Reading a minibinder's interface with a UspA domain

A single aspartate stands on a helix at this site, the only acidic residue in a patch made largely of nonpolar side chains. It belongs to our target, a UspA domain-containing protein from a Candidatus Rokubacteria bacterium. Every structure and binding outcome here is a computed prediction, and none has been measured.

The target sequence is MWISGASRPSSSRACSPSSGSSDSVSHPFSPAVSHGWRWLIAKRILVPLSRRERTEAVLPMVADAAWSAGSTLRLFHVAPFPQMRTGPDGRVIAYVDQETDRREAESQEYLREVEARLDGVAVELRVQFGDPAHEIALEAEAFGADLIAMVTPKPRWLGPRLLGKVARRVLRRATAPVMLLRA

Our 66-residue starting binder is MKKIIVLFFFKAKKPEEKKEEFKKMFPYFKDIFLRFIRRRGLSPSKLSPRFRNYGEKNMFEFEIDF

The binder's first strand pairs with the target strand running from V178 to R182, while its helix lies across the target's M61 and that aspartate, D64. Each trial makes replacements in the reference, the best binder so far, and is judged against it.

Can you tell me whether R40Y improves the predicted affinity? No, it holds steady, and the reference stays. The arginine on the binder's helix only grazes the target's P60, and tyrosine finds no lasting partner, so there seems little to lose.

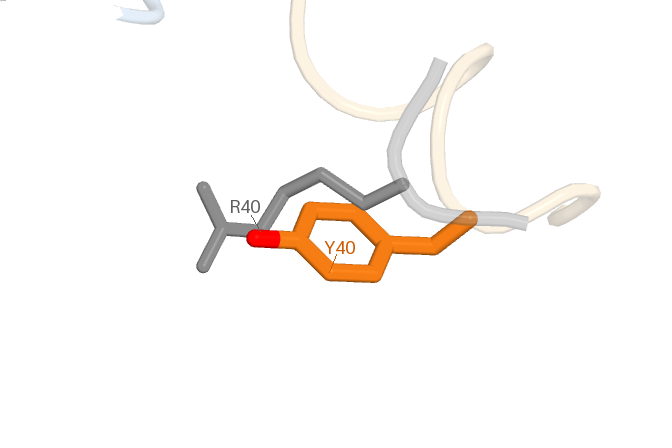
R40Y is shown with no target residue near enough to draw; in the close-ups, old side chains are gray, new ones orange and target residues blue. In every panel, a dashed line is a polar contact in that particular model; the text counts only contacts that most of the models share.

Which way does M25K move predicted binding? Downward, so we discard it. Methionine on the binder's helix rests against the target's W39 and L40, whereas lysine keeps only W39. A charged tip probably suits these greasy neighbors poorly.

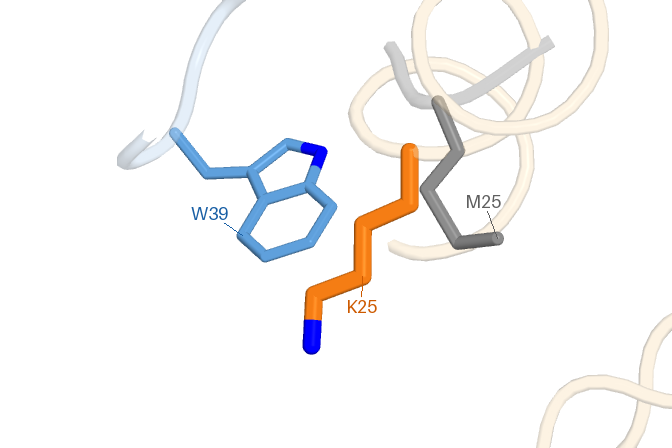
M25K is shown beside the target's W39.

Is the Y54D variant predicted to be the better binder? No, it is predicted to be worse. The tyrosine, on the binder's second strand, covers the target's L163 and L171. Aspartate holds neither and the binder shifts, suggesting that these leucines want a broad nonpolar cover.

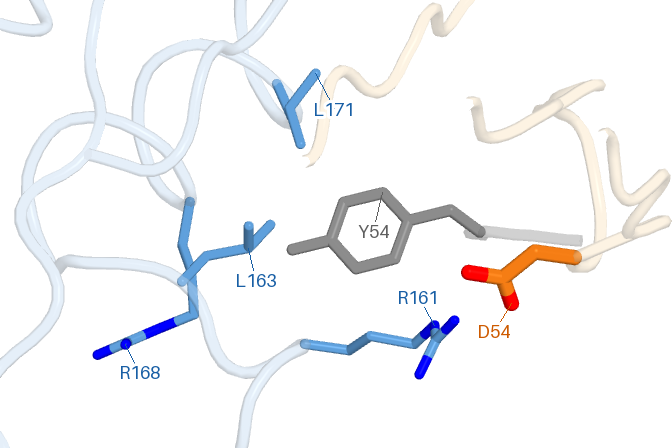
Y54D is shown with the target's R161, L163, R168 and L171.

Does F36K help modelled binding, or is it a liability? It is a liability. Phenylalanine on the binder's helix lies against the target's P60 and M61. Lysine merely brushes P60 and D64, and the pose moves. The nearby negative charge apparently cannot repay the lost ring packing.

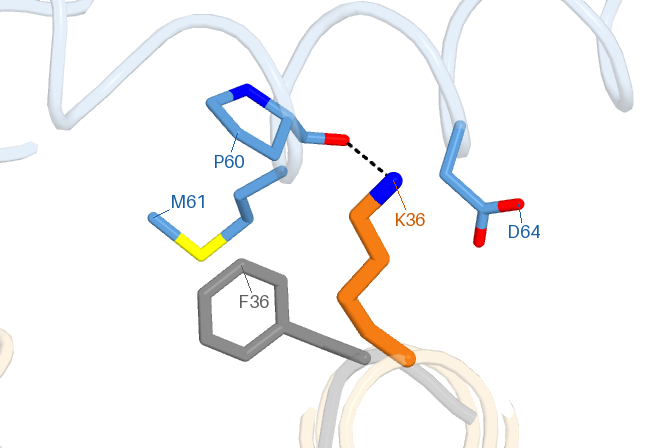
F36K is shown with the target's P60, M61 and D64.

Would you expect F36Y to raise the computed affinity? It does, and this variant becomes the reference. Tyrosine keeps a ring against the target's P60 and M61, while the binder's Y28 gains packing and a backbone hydrogen bond at the target's A42. The binder's F33 loses the target's M61, and the contacts do not reveal what the hydroxyl itself adds.

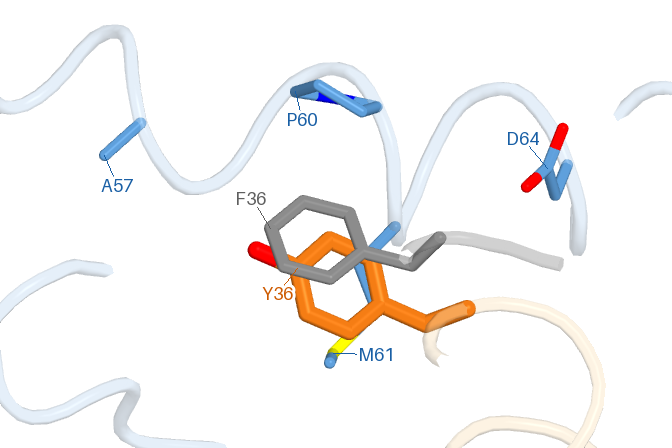
F36Y is shown with the target's A57, P60, M61 and D64.

In which direction does R35A take predicted binding? Sharply downward, and the variant has no reliable placement on the target. In the reference, this helix arginine only skims the target's D64 and S68, which hardly explains so large a loss.

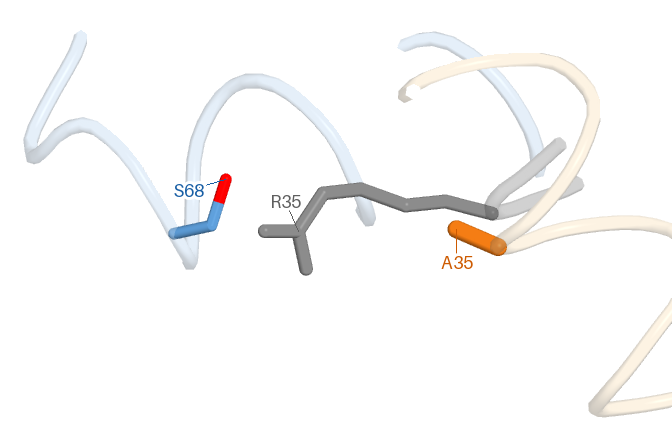
R35A, laid onto the earlier pose, is shown with the target's S68.

Is I5T+R38K+P49I+K57H predicted to bind better? Yes, and all four replacements enter the reference. On the binder's first strand, threonine preserves isoleucine's packing and backbone hydrogen bond with the target's R182. On the third strand, histidine still leans on the target's L171, but hydrogen-bonds to that residue's backbone where lysine reached A174's. Binder positions 38 and 49 make no lasting contact before or after. We cannot credit any one replacement.

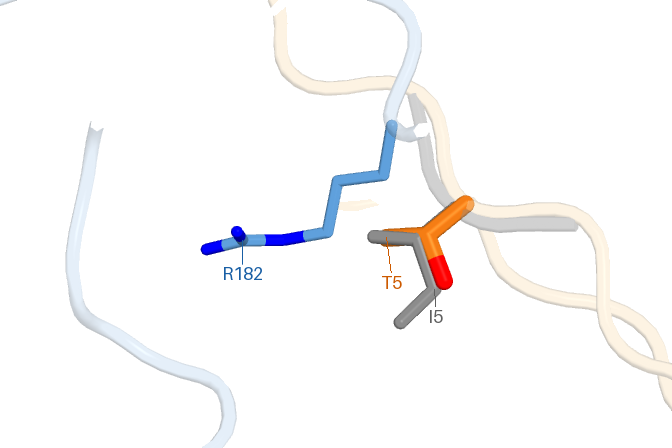
I5T is shown beside the target's R182.

Is Y28E a help or a liability in the prediction? Neither, so the reference is unchanged. Tyrosine on the binder's helix touches the target's I41 and A42, while glutamate lies along L40 and I41, presumably using its carbon stem. The ring appears dispensable here.

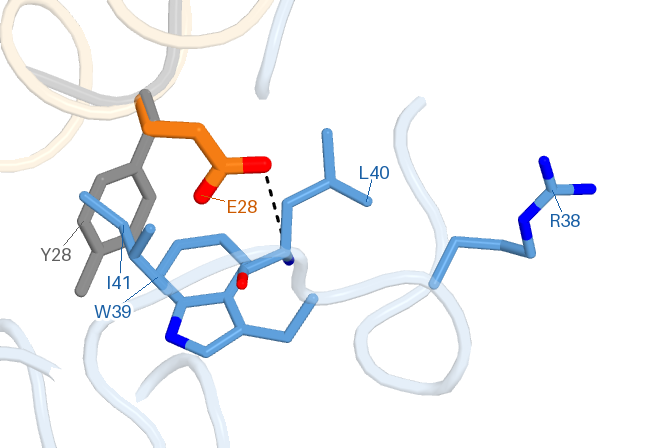
Y28E is shown with the target's R38, W39, L40 and I41.

Does F8L+F9V+Y36K+R39L improve the predicted affinity? No, it drops steeply. On the binder's first strand, L8 keeps the target's M179 and adds W39, but V9 gives up the target's L163 and L180. On the helix, K36 leaves the target's P60 and M61 for D64 and A65, and L39 cannot form arginine's salt bridge to D64. The pose shifts, and any of these losses may contribute.

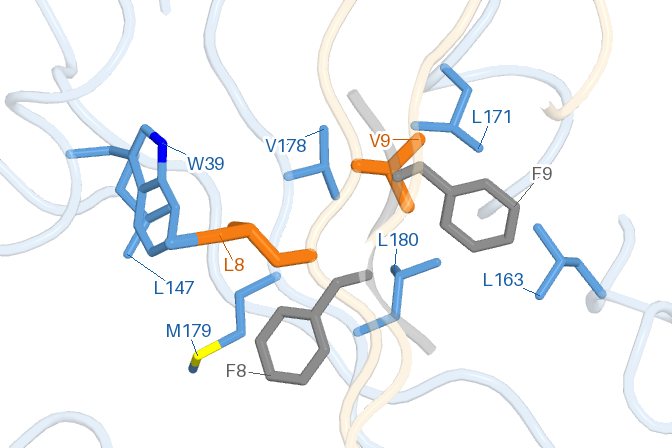
F9V and F8L are shown with target residues including W39, L171, M179 and L180.

Where does K3Q+V6W+M25I+R39K send modelled binding? Downward, and we leave it behind. Tryptophan at binder position 6 adds the target's V58, L180 and L181 to valine's M61 and M179, but the binder moves, perhaps to accommodate the bulk. The binder's I25 trades the target's P177 for W39, its K39 retains the salt bridge, and position 3 stays marginal. More contacts need not mean a better fit.

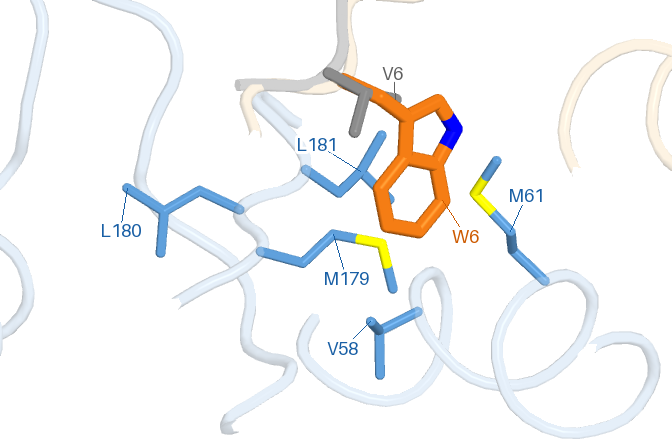
V6W is shown with the target's V58, M61, M179, L180 and L181.

Is T5W+L7V+Y36F+H57Y predicted to be the stronger binder? No, it is predicted to be much weaker. All four positions keep their target partners, yet the pose shifts and the binder's Y54 comes off the target's L163 and L171. That echoes Y54D, and Y36F undoes an earlier gain, although neither cause is isolated.

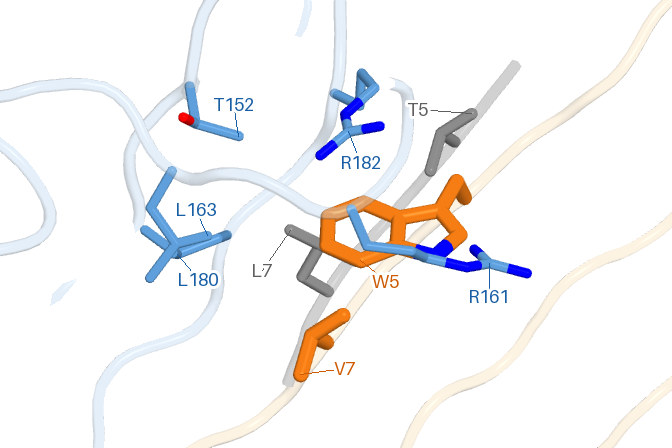
T5W and L7V are shown with target residues including L163, L180 and R182.

Does T5L+F9K+Y28W+R35V help or hurt computed binding? Neither, and the reference stands. The binder's L5 still holds the target's R182. Lysine at position 9 loses phenylalanine's hold on the target's L163, V178 and L180, but packs against L171 and hydrogen-bonds to its backbone. The binder's W28 reaches the target's I41 and L147, and V35 swaps a hydrogen bond to the target's S68 for packing on D64 and S68. In the shifted pose, the binder's E56 forms a salt bridge with the target's R172, so gains may offset losses.

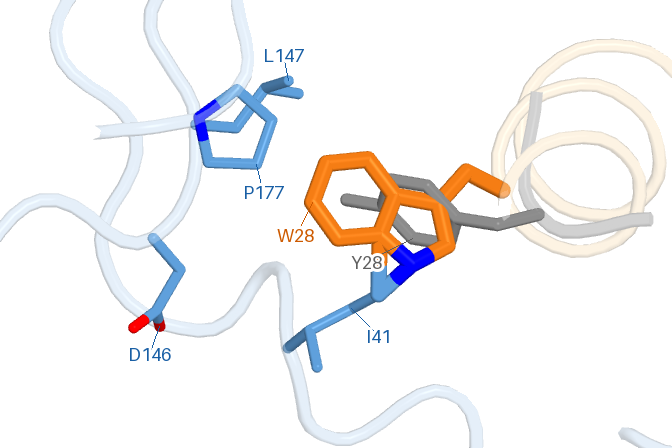
Y28W is shown with the target's I41, D146, L147 and P177.

Can I4F+V6A+F9A+Y36K lift the predicted affinity? No, it falls a long way. The binder's F4 gains the target's M61 and L181, but A6 lets go of M61 and M179, A9 loses L163 and L180, and K36 has no lasting partner. The binder shifts, and one added ring seems unable to make up for so much lost nonpolar surface.

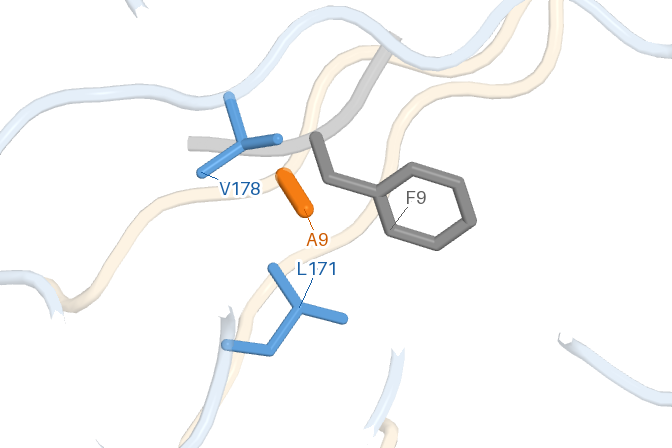
F9A is shown with the target's L171 and V178.

Which way does predicted binding go with F9S+K11N+Y36F+R52E? Downward. The binder's S9 keeps the backbone bond to the target's V178 but none of the ring's packing. Its F36 retains the same partners, and loop position 11 remains peripheral. R52E removes a positive charge from near the target's R161, but any relief is apparently outweighed by the other changes.

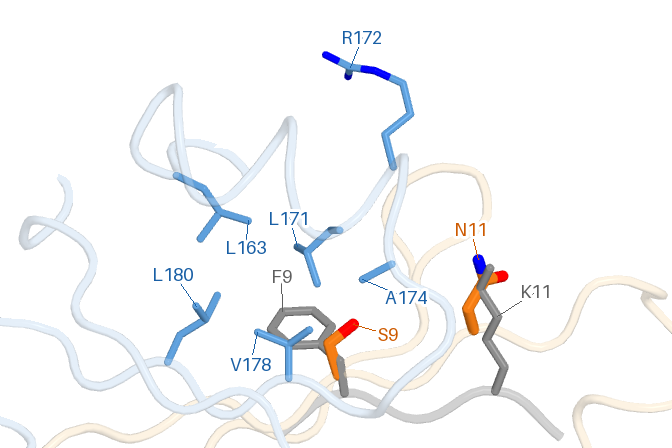
F9S and K11N are shown with target residues including L163, L171, V178 and L180.

Is K11R predicted to make a better binder? No, a comparable one, so we keep lysine. From the binder's loop, arginine hydrogen-bonds to the backbone of the target's L171, R172 and A174, which lysine scarcely reaches. Such bonds may gain little over those already made with water.

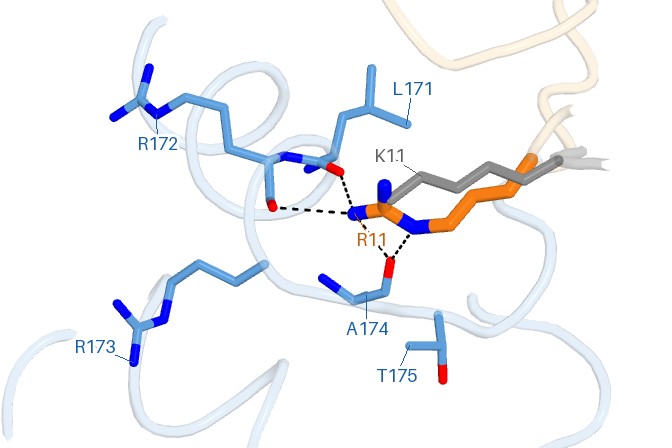
K11R is shown with the target's L171 through T175.

Is Y28I an asset or a liability for modelled binding? An asset, and it joins the reference. Isoleucine sits against the target's L40 and I41 in place of tyrosine's I41 and A42. The binder's I32 also gains the target's M179, and its R35 settles against D64. Glutamate reached the same two residues without benefit, so a compact nonpolar side chain probably suits them better.

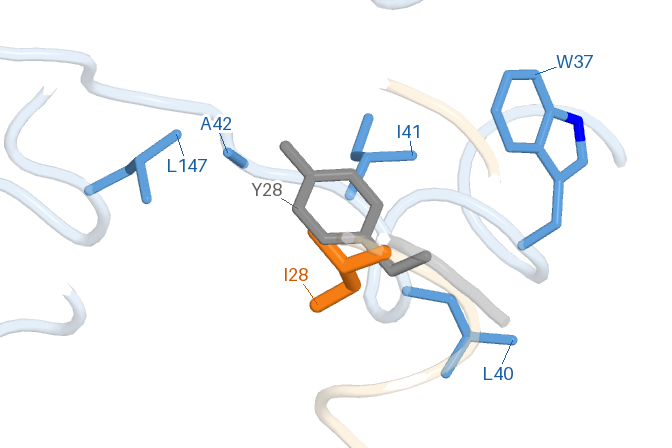
Y28I is shown with the target's W37, L40, I41, A42 and L147.

The best design overall carries I5T+Y28I+F36Y+R38K+P49I+K57H. It has a confidently modelled interface and is predicted to bind far better than the start.

Its sequence is MKKITVLFFFKAKKPEEKKEEFKKMFPIFKDIFLRYIKRRGLSPSKLSIRFRNYGEHNMFEFEIDF

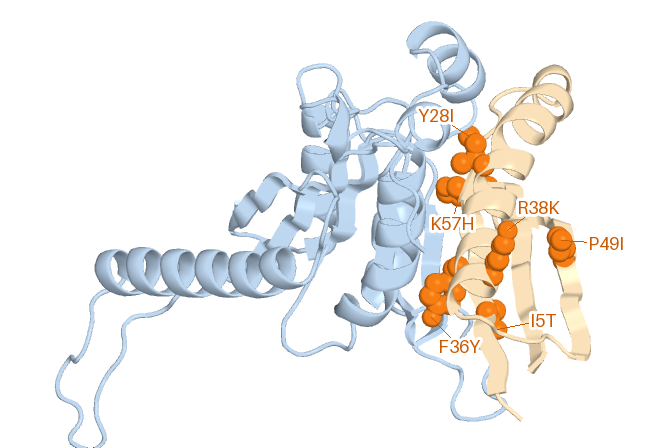
The final complex is shown with the target pale blue, the binder pale orange and side chains that differ from the start as orange spheres.

What, then, does this target want? The predictions favor a binder strand paired through positions 5, 7 and 9 with the backbone of the target's R182, L180 and V178. They favor nonpolar cover around it: binder V6, F8 and I32 over the target's M179, and F9 and Y54 by the target's L171, with H57 alongside. On the binder's helix, they favor methionine over lysine at 25, isoleucine at 28 and tyrosine at 36, with a positive charge at 39 facing the target's D64.

They disfavor lysine at binder position 36, aspartate at 54 and alanine at 35, though valine at 35 is tolerated in one combination. Small residues at 9 and either tryptophan or alanine at 6 also look risky, but that evidence comes only from combined replacements.